Scientist: The target is an endonuclease, with this sequence: MSGPSPTPPAWFVYLVRCRDNTLYCGIAKDLDRRLAEHNSADKGAKYTRGRRPVQLVYAEEVSSRAKATQREGRIKRMTRIQKKVLIQTGI

The starting nanobody is: EVQLVESGGGLVQPGGSLTLSCAASGFTFTRYNMAWYRQAPGKKRELVAGIIVKDDTIYMDSVKGRFTISRDNAKNSVYLQMNSLRAEDTAVYYCAALRVINTQSGEGNFYWGQGTLVTVSS

Every structure and binding effect discussed here is predicted by a model, and none is an experimental measurement.

What happens in the first step, binder Asn33 to Arg in CDR1, numbering sequentially along each chain?

Colleague: It ranks far worse. Asn33 hydrogen-bonds to the backbone of target Val57, whereas with arginine the binder cannot be placed reliably. The long, charged side chain probably does not fit where a small amide does, so Asn33 stays.

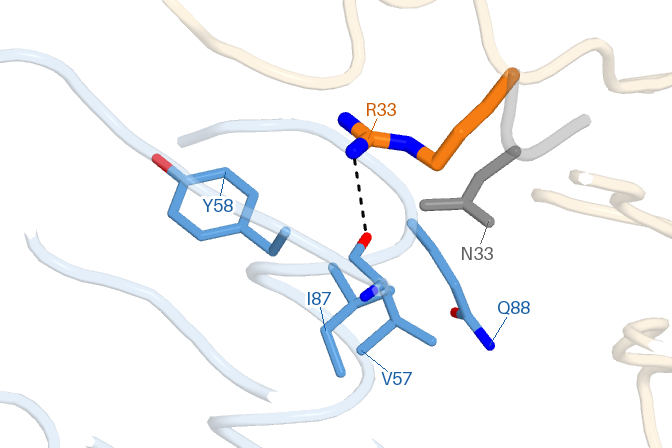
Binder Asn33 to Arg, with the old side chain gray, the new one orange, and target Val57, Tyr58, Ile87 and Gln88 blue. These views use one predicted model apiece and draw its polar contacts as dashes; only those that persist from model to model count as bonds in the text.

Scientist: What about binder Gln104 to Arg, in CDR3?

Colleague: The predicted effect is positive. Arginine keeps glutamine's backbone hydrogen bond to target Glu61, adds a salt bridge to it, and lies along target Glu61, Val62 and Ser63. Pairing with that acid likely explains the gain. Elsewhere, binder Val100 picks up target Tyr58, while binder Ile58 loses target Val85. Arg104 joins the parent sequence.

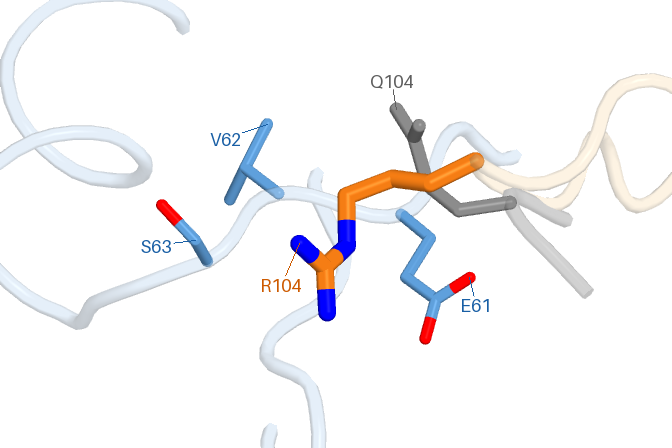
Binder Gln104 to Arg, beside target Glu61, Val62 and Ser63.

Scientist: How does binder Lys54 to Val fare, in CDR2?

Colleague: It ranks better and is carried forward. Neither side chain touches the target consistently here, and the only contact change is that binder Val100 loses target Tyr58. The contacts do not explain this gain.

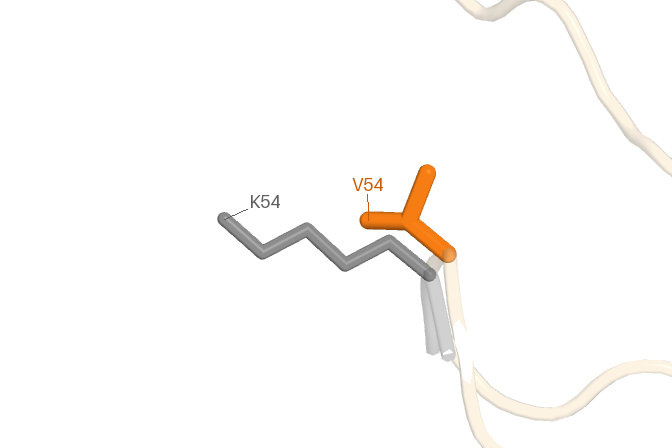
Binder Lys54 to Val, with no target residue near enough to be drawn.

Scientist: And binder Asn102 to Leu, in CDR3?

Colleague: That edit is predicted to be neutral. Both residues rest against target Glu60 and form backbone-to-backbone hydrogen bonds with target Ala59 and Glu61. Leucine trades asparagine's additional hydrogen bond to Ala59 for contact with target Tyr58. The backbone pairing may matter more than the side chain here. The parent sequence keeps Asn102.

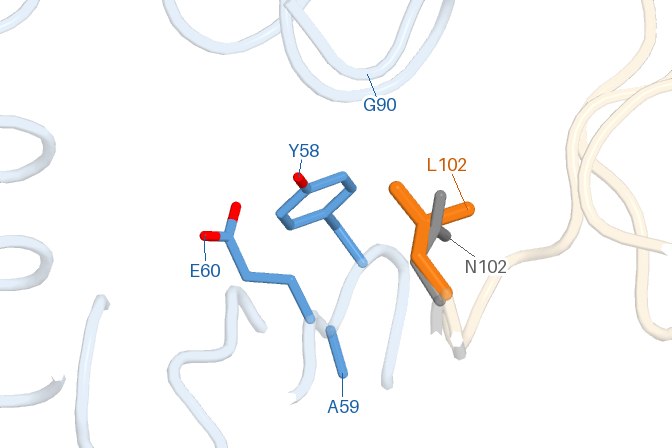
Binder Asn102 to Leu, near target Tyr58, Ala59, Glu60 and Gly90.

Scientist: Back in CDR1, what does binder Asn33 to Tyr do?

Colleague: Its predicted effect is strongly negative. Asparagine reaches the backbone of target Val57, but the tyrosine variant has no dependable binding arrangement. Since a charged residue and an aromatic one both fare badly, their shared bulk is a plausible cause. Asn33 remains.

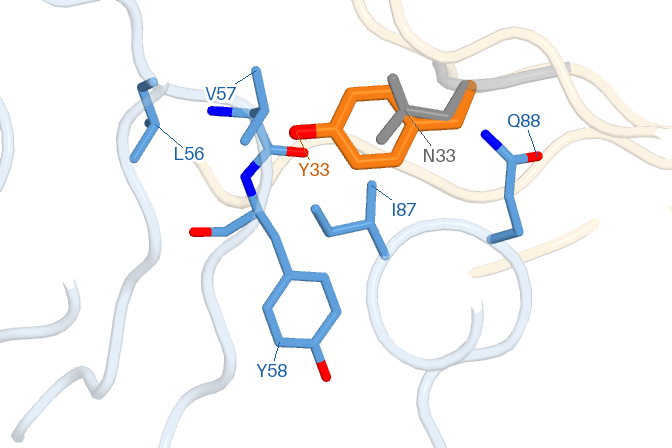
Binder Asn33 to Tyr, overlaid on the parent's pose, with target Leu56, Val57, Tyr58, Ile87 and Gln88.

Scientist: The next step is binder Val100 to Tyr, in CDR3. How does it compare?

Colleague: It ranks far below the parent sequence, so valine stays. Both residues sit against target Leu56 and Val57 and pair with the backbone of target Ala59, but neighbouring binder Ile101 now loses target Phe12. The larger ring may nudge the loop out of its fit, though the contacts only partly explain so large a drop.

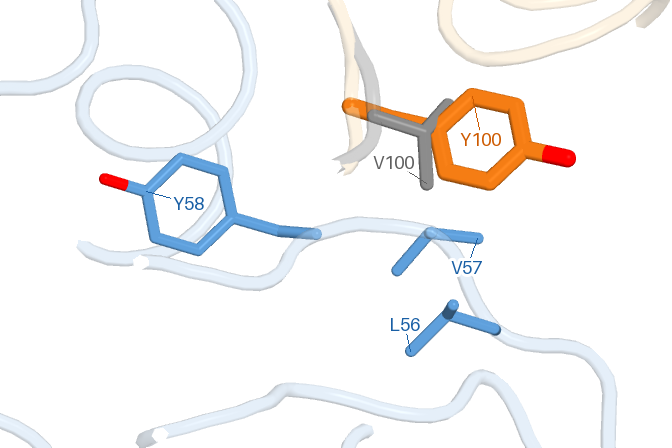
Binder Val100 to Tyr, against target Leu56, Val57 and Tyr58.

Scientist: What comes of binder Gly50 to Asn, in CDR2?

Colleague: It is predicted to be highly deleterious and is dropped. Glycine only grazes target Gln88, yet with asparagine the complex becomes uncertain. Glycine may be valuable for the space it leaves or the backbone shape it allows.

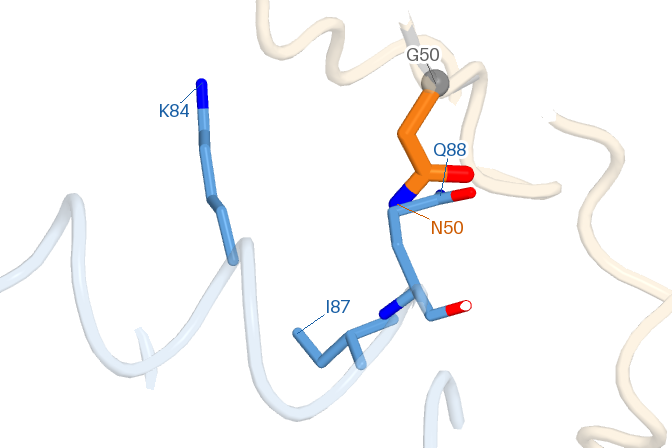
Binder Gly50 to Asn, overlaid on the parent's pose, with target Lys84, Ile87 and Gln88.

Scientist: How about binder Arg104 to Pro?

Colleague: That ranks much worse. Proline still touches target Glu61, but the salt bridge and backbone hydrogen bond disappear, along with the contacts to target Val62 and Ser63. Binder Val100 regains target Tyr58 without making up the loss. Proline has neither a positive charge nor a backbone NH to donate, which probably makes it a poor partner for Glu61. Arg104 is retained.

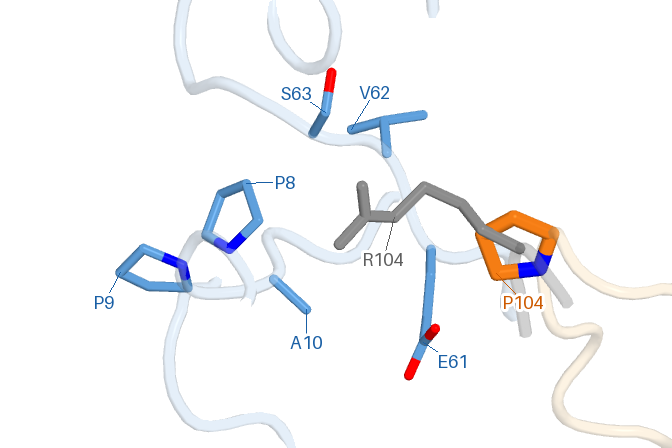
Binder Arg104 to Pro, with target Pro8, Pro9, Ala10, Glu61, Val62 and Ser63.

Scientist: What is the prediction for binder Gly50 to Ala?

Colleague: The predicted effect is strongly negative. Where glycine brushes target Gln88, adding just a methyl group leaves the binder without a reliable placement. Together with the asparagine result, this suggests very little tolerance for a side chain, and glycine stays.

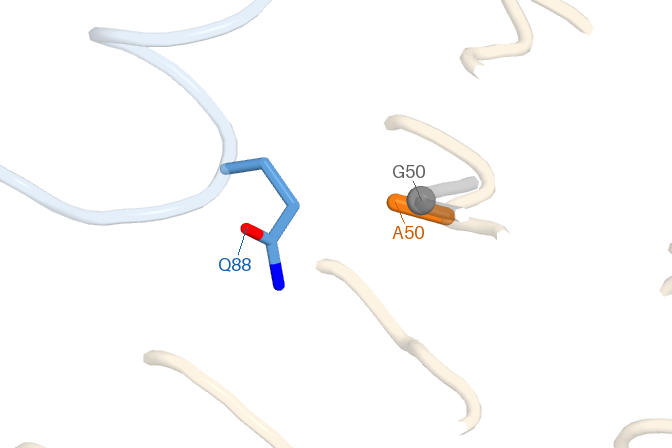
Binder Gly50 to Ala, beside target Gln88.

Scientist: And binder Thr103 to Ile, in CDR3?

Colleague: The variant ranks far worse and is set aside. Threonine and isoleucine each make only glancing contact with target Glu61, so the contacts offer no explanation.

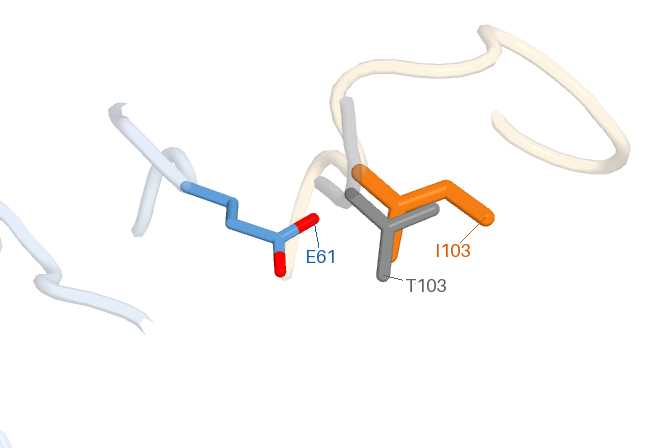
Binder Thr103 to Ile, near target Glu61.

Scientist: What does binder Thr103 to Val do at the same position?

Colleague: It is predicted to be deleterious, though less so than isoleucine. Contact with target Glu61 remains marginal. Valine is close to threonine in shape but lacks the hydroxyl, so that polar group may support the loop or suit the solvent, with isoleucine's extra bulk adding a further cost. The parent sequence keeps Thr103.

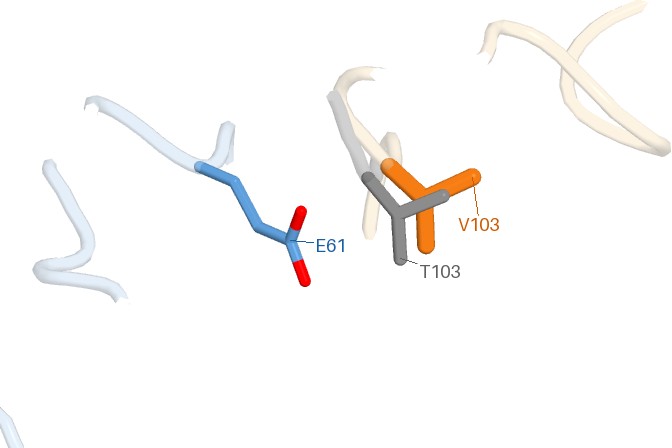
Binder Thr103 to Val, near target Glu61.

Scientist: In CDR2, how does binder Asp56 to Tyr turn out?

Colleague: It ranks much worse. Aspartate forms salt bridges with target Arg17, Arg80 and Lys84. Tyrosine instead leans on target Arg17, Asn21, Leu23 and Lys84, and binder Arg104 also loses target Ser63. An uncharged ring apparently cannot replace a negative charge in this basic patch, so Asp56 stays.

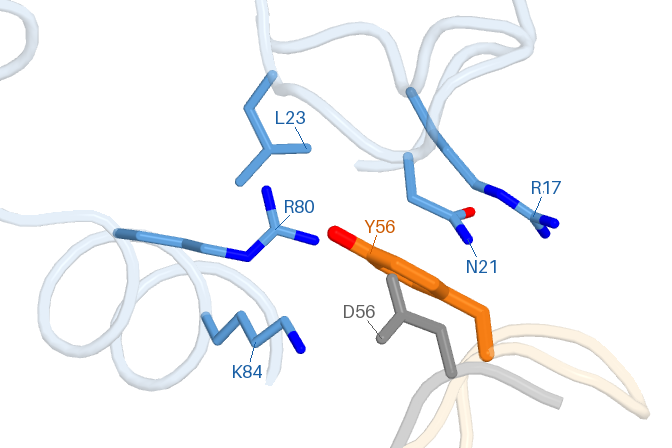
Binder Asp56 to Tyr, among target Arg17, Asn21, Leu23, Arg80 and Lys84.

Scientist: What about binder Ile58 to Arg, also in CDR2?

Colleague: The predicted effect is large and negative. Either side chain lies against target Lys84, but with arginine, binder Asp56 loses its salt bridge to target Arg80. A positive charge beside an already positive surface is the likely problem. Ile58 is kept.

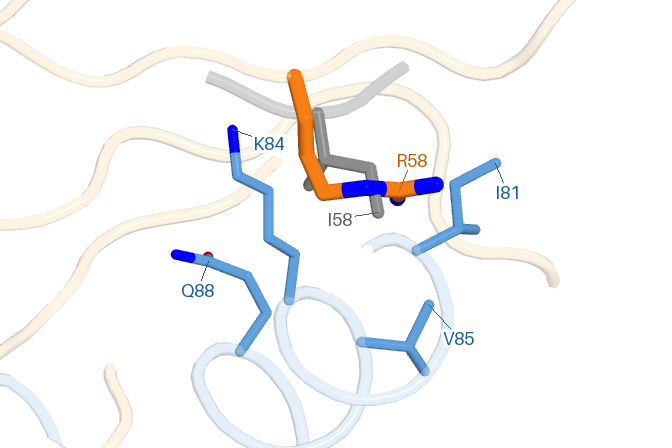
Binder Ile58 to Arg, with target Ile81, Lys84, Val85 and Gln88.

Scientist: And binder Val53 to His, in the same loop?

Colleague: This step ranks worse. Valine makes nonpolar contact with target Val57. Histidine instead touches target Arg17 and Gln55, hydrogen-bonding to the latter, while binder Asp56 loses its salt bridge to target Arg80. The new hydrogen bond seems not to repay those losses, and Val53 remains.

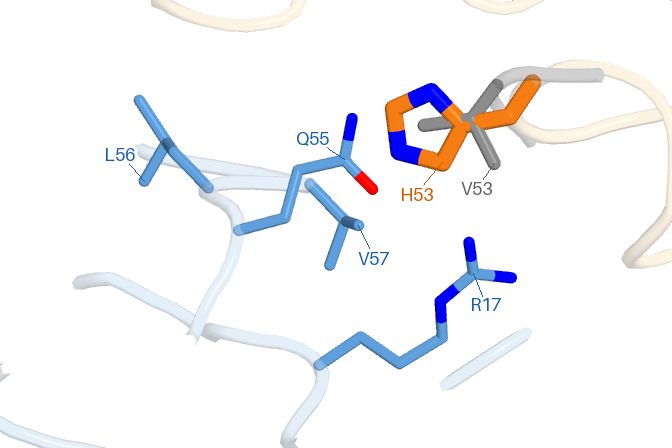
Binder Val53 to His, near target Arg17, Gln55, Leu56 and Val57.

Scientist: How does binder Ile52 to Asp fare, in CDR2?

Colleague: It is predicted to be beneficial. Isoleucine's nonpolar contacts with target Val57 and Ile87 give way to a salt bridge with target Arg17. Binder Asp56 also gains a hydrogen bond to target Asn21 and loses its salt bridge to target Arg80, so that bridge is apparently dispensable. Another acid seems to suit this basic region better than a hydrophobic group does. Asp52 enters the parent sequence.

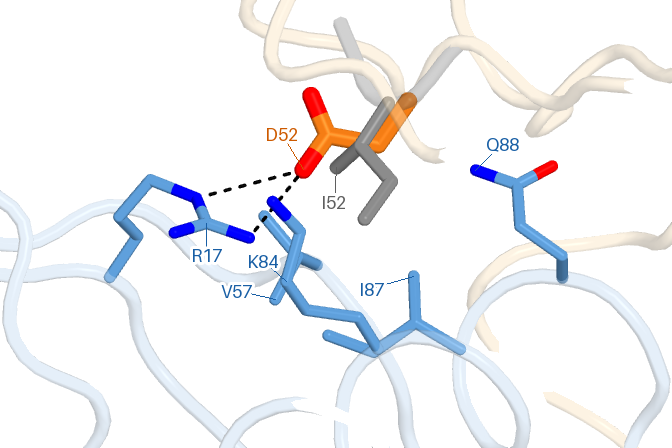
Binder Ile52 to Asp, with target Arg17, Val57, Lys84, Ile87 and Gln88.

Scientist: What follows from binder Asp52 to Phe?

Colleague: It ranks far worse. Phenylalanine settles against target Lys84, Ile87 and Gln88 but gives up the salt bridge to target Arg17. Binder Asp56 also loses target Arg17 and Asn21. In exchange, binder Asp55 pairs with Arg17 and binder Val54 touches target Val57, but this rearrangement appears to be a poor substitute for the polar network. Asp52 stays.

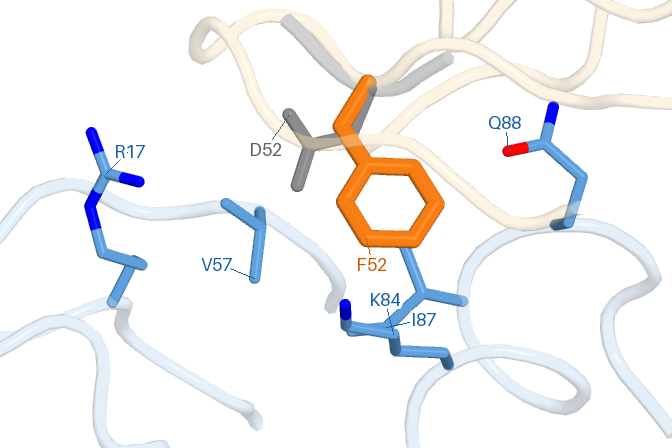
Binder Asp52 to Phe, with target Arg17, Val57, Lys84, Ile87 and Gln88.

Scientist: Which design is best overall?

Colleague: The one combining Gln104 to Arg, Lys54 to Val and Ile52 to Asp. It ranks far better than the start, and its interface is predicted with confidence. Its sequence is: EVQLVESGGGLVQPGGSLTLSCAASGFTFTRYNMAWYRQAPGKKRELVAGIDVVDDTIYMDSVKGRFTISRDNAKNSVYLQMNSLRAEDTAVYYCAALRVINTRSGEGNFYWGQGTLVTVSS

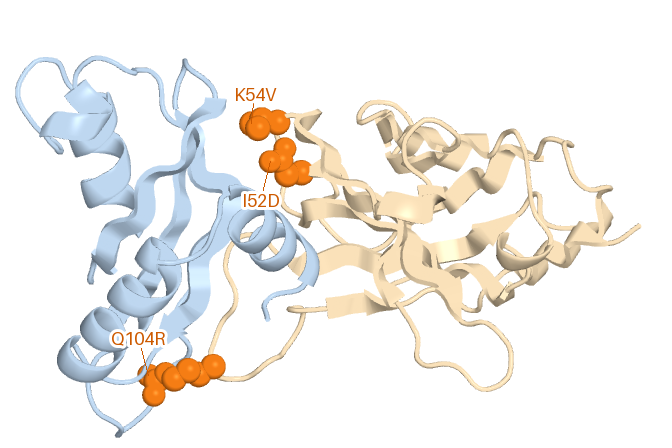
The whole final complex, with the target pale blue, the binder pale orange, and side chains that differ from the start as orange spheres.

Scientist: So what does this target want from a binder?

Colleague: The predictions favor a CDR3 that pairs its backbone with the target strand at Ala59 and Glu61, through binder Val100, Asn102 and Arg104. Position 100 prefers compact valine to tyrosine, 102 accepts asparagine or leucine, and 104 does best with a positive side chain facing Glu61. Binder Leu98 and Ile101 add nonpolar contact, though no edit tests them.

In CDR2, the predictions favor acids at binder positions 52 and 56, facing the target's basic patch around Arg17 and Lys84, with aliphatic side chains at 53, 54 and 58. They also favor keeping binder Asn33 small and polar, and leaving Gly50 and Thr103 alone, even though those two scarcely meet the target.

The binder changes they disfavor are bulk at 33 or 100, a side chain at 50, aromatic rings in place of the acids, histidine at 53, positive charge at 58, nonpolar replacements at 103 and proline at 104. Among these variants, matching charge and preserving the fit of the loops appear to do more for predicted binding than simply touching more of the target.